Target, a MarR family transcriptional regulator from Bacillales: MSKKIDKETYESLAEFRYQLKKFLHFSDSEARNVGVTPQQHQLLLAIKGFPGRDWATPRELAERLFITHNACVGLIDRCSQLGLVTRTSNPEDGRSVFIHLTVQGEEILQRLSEIHLEEITRIGFMGEKLAGSVHQEEEVILSKSNEK

Starting antibody Fv: VH: DVQLQESGPSLVKPSQTLSLTCSVTGDSYRGKQVSWIRKFPGNRLEYMGYVFGDGETRYNPSLKSRISITRDTSKNQYYLDLNSVTTEDTATYYCANWFLDYWGQGTLVTVSA VL: DIVLTQSPATLSVTPGNSVSLSCRASQSVNDALHWYQQKSHESPRLLIKAATYRQSGIPSRFSGSGSGTDFTLSINSVETEDFGMYFCQQSLEWPLTFGGGTKLEIK

The site combines helical residues, including V34, D77, S80 to L82 and the stretch from V103 to R111, with strand residues T86 to T88 and H100. Binder residues are labelled VH or VL and numbered sequentially along each chain; unlabelled residues are the target's. All structures and binding effects here are computed, not measured.

## Round 1: CDR-H3

VH W98F shrinks an aromatic that packs on Q104, E107 and I108. The substitution is predicted to be neutral and is not kept. Phenylalanine still meets Q104 and I108, so the larger indole seems dispensable.

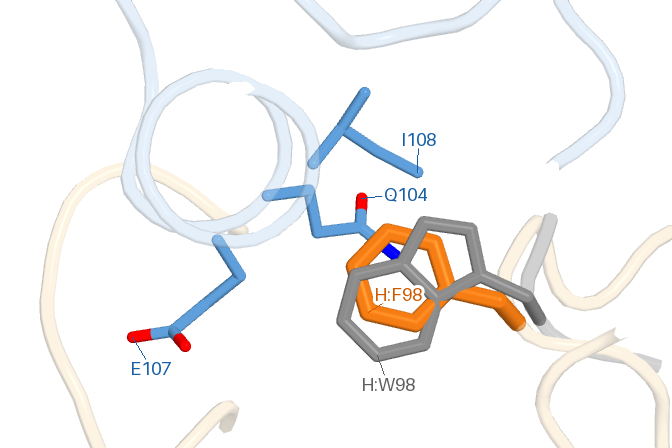
VH W98F beside Q104, E107 and I108, with the old side chain gray, the new one orange and target residues blue. Only one of the repeated predictions is pictured each time, with dashes for its possible hydrogen bonds; some don't hold up in repeat predictions, and the text doesn't count them.

## Round 2: Three aromatics

VH F52N/W98R and VL Y53K replace rings that contact V34, I108 and R111 (VH F52), Q104, E107 and I108 (VH W98), and D77, Q81 and R87 (VL Y53). The set is computed to be strongly unfavorable, with no reliable pose. Losing so much aromatic packing is a plausible cause.

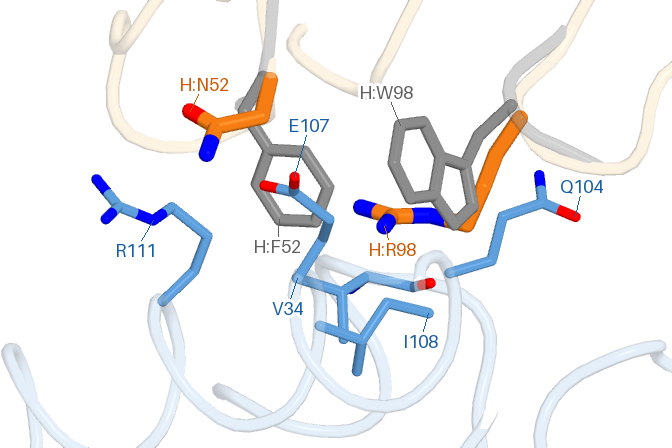
VH F52N/W98R, laid onto the earlier pose, near V34, I108 and R111.

## Round 3: Both chains

VH W98F returns with VL K49R/L92K. VL K49, a framework residue, hydrogen-bonds to the L82 backbone, and VL L92 pairs backbone to backbone with V103. The combination is expected to enhance affinity and becomes the working design.

VL R49 bonds to the Q81 backbone and packs on Q81 and L82, while VL K92 only grazes V103. Arginine suits the exposed carbonyls of a helix end, which may explain the gain, but its contribution is not isolated.

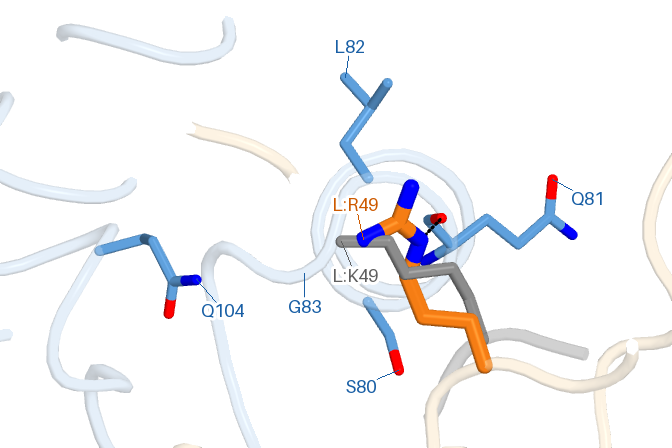
VL K49R beside Q81, L82 and G83.

## Round 4: CDR-L3

VL S91P changes a residue whose backbone hydrogen-bonds to that of V103. The predicted effect is neutral, and serine stays. Proline gives up that bond but packs on G83 and Q104, while VL D31 gains a salt bridge to R87; these changes may offset one another.

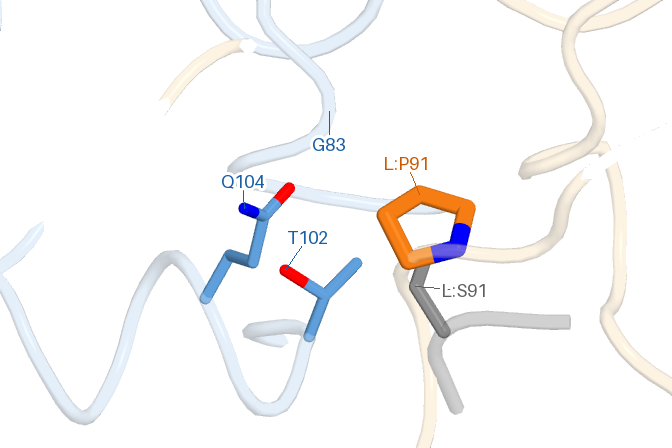
VL S91P near G83, T102 and Q104.

## Round 5: CDR-H1 and CDR-H2

VH Q33M/R58K alters a glutamine resting on V34 and an arginine salt-bridged to E107. The pair is predicted to be beneficial and is carried forward. Methionine extends to I108, and lysine keeps the salt bridge while also packing on E107. A nonpolar chain plausibly suits V34 and I108 better than an amide, though either substitution could be responsible.

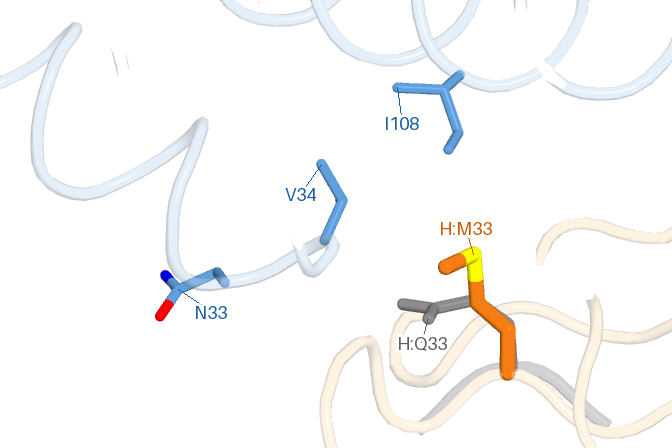
VH Q33M near N33, V34 and I108.

## Round 6: Three loops

VH R30N/F99R comes with VL S91H. VH R30 has no stable contact, VH F99 packs on L84, Q104 and I108, and VL S91 bonds to V103. Together they are predicted to be severely deleterious, and no pose is dependable. Placing a charge against leucine and isoleucine is one likely cost.

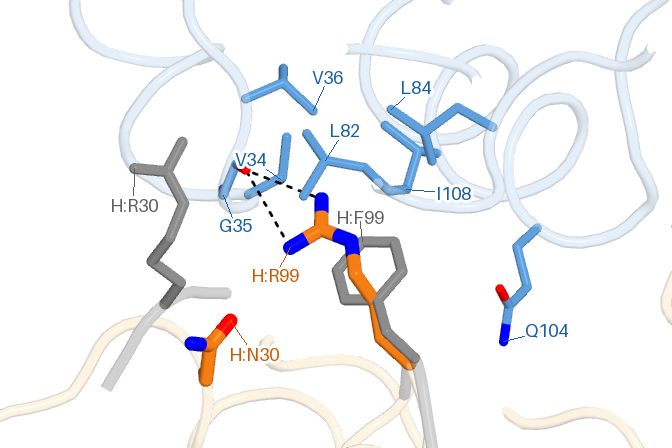
VH R30N/F99R with L82, L84, Q104 and I108.

## Round 7: Two reversions

VH M33Q and VL R49K restore starting residues, replacing the methionine on V34 and I108 and the arginine bonded to Q81. This is expected to reduce affinity sharply. Glutamine bonds to the N33 backbone but misses I108, and lysine packs on Q81 to G83 without the hydrogen bond. At least one of the lost contacts probably matters.

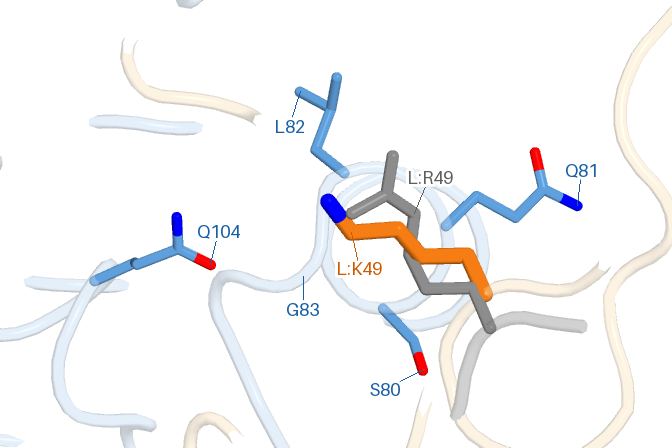
VL R49K beside Q81, L82 and G83.

## Round 8: CDR-L1

VL N30Y replaces an asparagine that hydrogen-bonds to T86 and packs on T86 and T88. The substitution is computed to be favorable and joins the working design. Tyrosine covers both threonines and reaches H100, while VL D31 and VL A32 gain hydrogen bonds to T86. The broad ring appears to suit the strand surface and may help seat the loop.

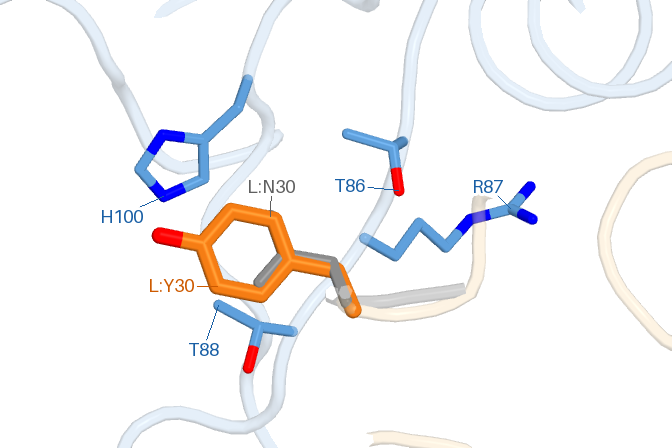
VL N30Y against T86, T88 and H100.

## Round 9: CDR-L1 and framework

In VL V29A/A32T/R49W, the valine lightly contacts T86, the alanine's backbone bonds to T86, and the arginine bonds to Q81. The result is computed to be highly unfavorable, without a trustworthy pose. Tryptophan may fit the helix end poorly, or the other substitutions may distort CDR-L1.

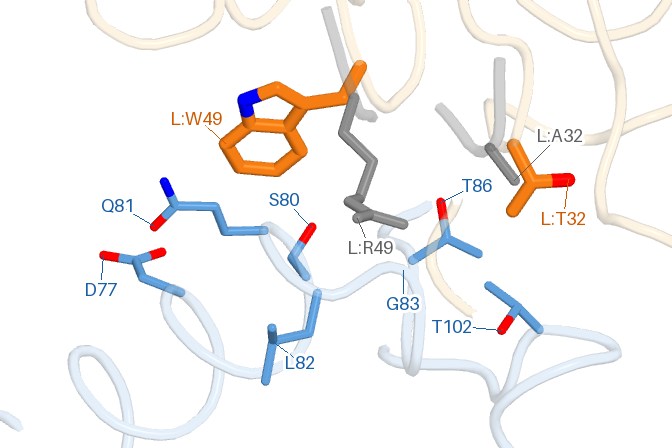
VL A32T/R49W near Q81, L82 and T86.

## Round 10: Two aspartates and an alanine

VH D54S removes the salt bridge to R111, and VL D31E/A32V enlarges residues hydrogen-bonded to the strand at T86 and, for VL D31, R87. A large reduction in affinity is expected, and the pose is unresolved. Both the missing charge and crowding at the strand are possible causes.

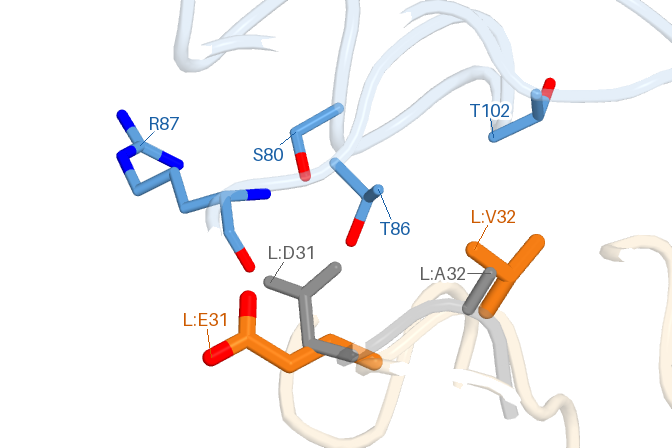
VL D31E/A32V near S80, T86 and R87.

## Round 11: CDR-H3 and CDR-L2

VH F98Y/F99I changes the rings that share Q104 and I108, and VL Y53F removes a hydroxyl bonded to D77 and R87. The set is predicted to be deleterious. VH Y98 loses E107, VH I99 meets only L82, and VL F53 packs without those hydrogen bonds. Any of these losses could contribute.

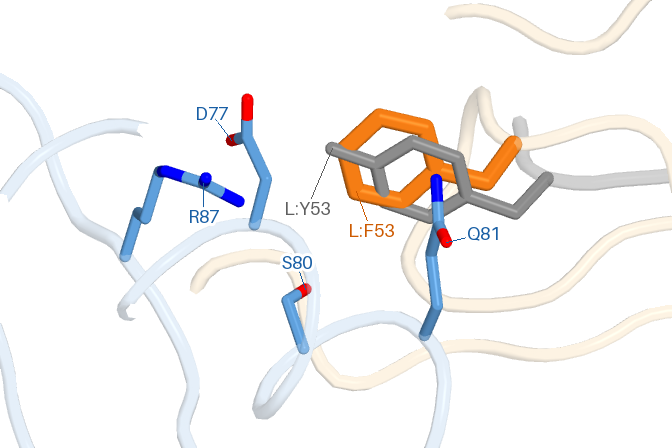
VL Y53F among D77, S80, Q81 and R87.

## Round 12: CDR-L1 and CDR-L3

VL Y30N/D31E/K92N changes the ring on T86, T88 and H100, the aspartate bonded to the strand, and a lysine grazing V103. It is computed to be very unfavorable, and no convincing pose emerges. Round 8 suggests that losing the tyrosine accounts for some of this.

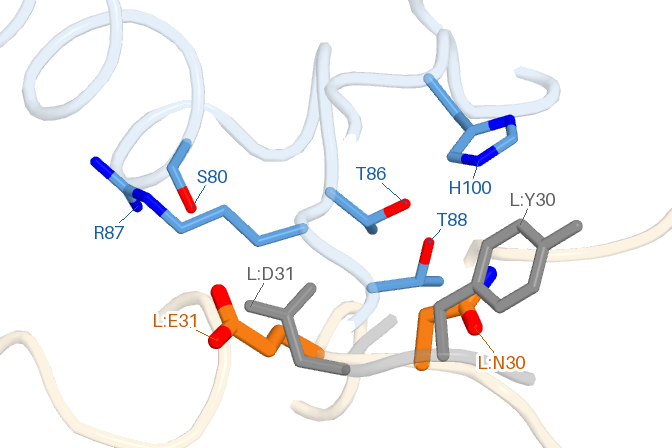
VL Y30N/D31E near T86, R87, T88 and H100.

## Round 13: VL 31 and 96

VL D31T/L96V alters the aspartate at T86 and R87 and shortens a leucine on V103. The pair is expected to reduce affinity greatly. Threonine keeps the hydrogen bonds and valine still meets V103, yet VH F99 loses L84, Q104 and I108. The cost may therefore be indirect, through a shift in CDR-H3 packing.

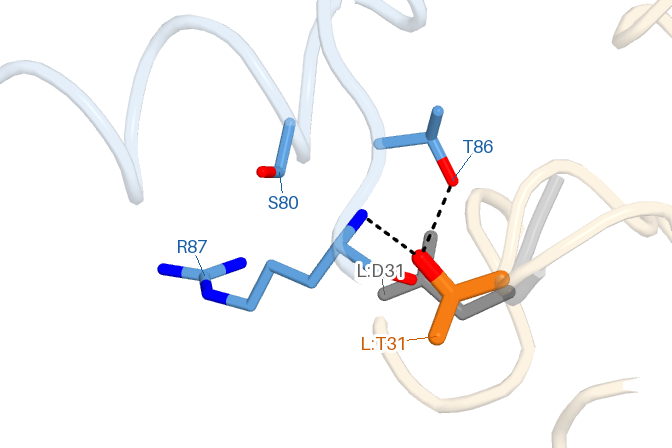
VL D31T beside S80, T86 and R87.

## Round 14: Three VL positions

VL Y30N/R49K/K92N replaces the tyrosine on the strands, the arginine at Q81 and the lysine near V103. The predicted effect is strongly deleterious, leaving no reliable pose. This fits rounds 7 and 8, although the individual costs cannot be separated.

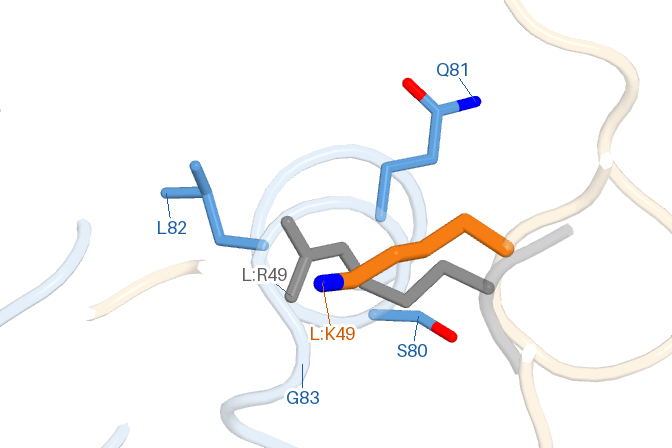
VL R49K near S80, Q81, L82 and G83.

## Round 15: CDR-H1, CDR-H3 and CDR-L2

VH G31S/F98I comes with VL A50D. The glycine has no lasting contact, the phenylalanine packs on Q104, E107 and I108, and the alanine brushes S80. The combination is computed to be unfavorable. VH I98 makes only a backbone bond to Q104. VL D50 bonds to T86 while VL D31 loses some of its strand bonds, suggesting that the aspartates compete.

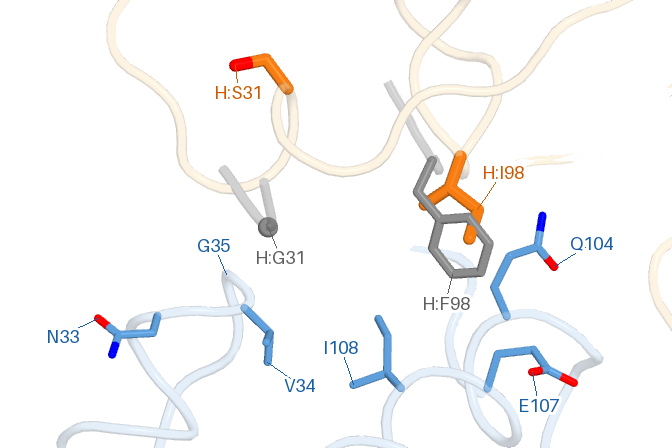
VH G31S/F98I with V34, Q104, E107 and I108.

## Round 16: Two rings and a serine

VH F98S and VL Y30Q/S91Y replace the rings at I108 and T88 and enlarge the serine bonded to V103. Affinity is expected to fall steeply, and the pose is uncertain. Smaller polar residues probably cannot replace the aromatic packing, and the new tyrosine may crowd V103.

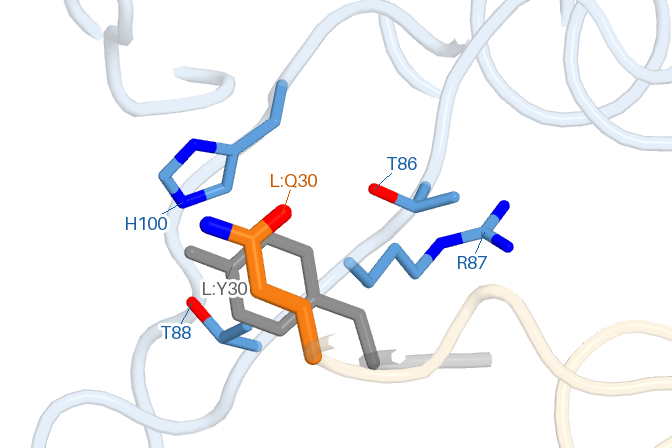
VL Y30Q near T86, T88 and H100.

## Round 17: CDR-H3

VH F99A removes the ring packed on L84, Q104 and I108. This single substitution is predicted to be severely deleterious. Alanine makes only slight contact with L82, implying that the phenyl ring is a hydrophobic anchor.

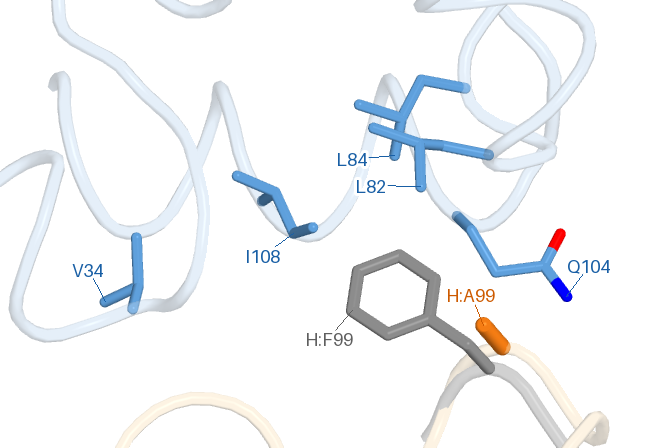
VH F99A near L82, L84, Q104 and I108.

## The resulting design

The best design is that of round 8, carrying VH Q33M/R58K/W98F and VL N30Y/K49R/L92K. It has a confidently modelled interface and is predicted to be far more favorable than the start.

Its sequence: VH: DVQLQESGPSLVKPSQTLSLTCSVTGDSYRGKMVSWIRKFPGNRLEYMGYVFGDGETKYNPSLKSRISITRDTSKNQYYLDLNSVTTEDTATYYCANFFLDYWGQGTLVTVSA VL: DIVLTQSPATLSVTPGNSVSLSCRASQSVYDALHWYQQKSHESPRLLIRAATYRQSGIPSRFSGSGSGTDFTLSINSVETEDFGMYFCQQSKEWPLTFGGGTKLEIK

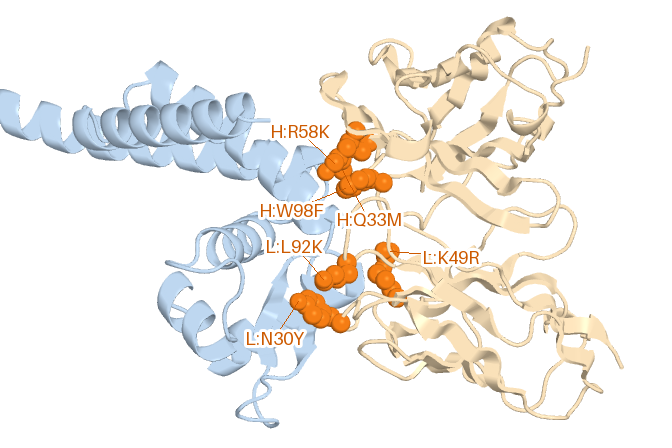
The whole complex, with the target pale blue, the binder pale orange and side chains that differ from the start as orange spheres.

## What the target wants

The predictions favor aromatic packing in two places, each supported by a single substitution: VH F99 on L84, Q104 and I108, and VL Y30 on T86, T88 and H100. VH 98 accepts phenylalanine or tryptophan, and VL 91 tolerates proline.

The remaining preferences rest on contacts and combined substitutions. They favor methionine at VH 33 against I108, a positive VH 58 opposite E107, and aromatic VH F52 and acidic VH D54 at R111. VL R49, VL Y53 and VL D31 supply hydrogen bonds to the Q81 backbone, to D77 and R87, and to the T86–R87 strand, respectively.

The models argue most directly against truncating VH F99. Less certainly, they disfavor polar replacements for the interface aromatics, extra bulk at VL 31, 32 or 91, a shorter VL 96, and a second acid at VL 50.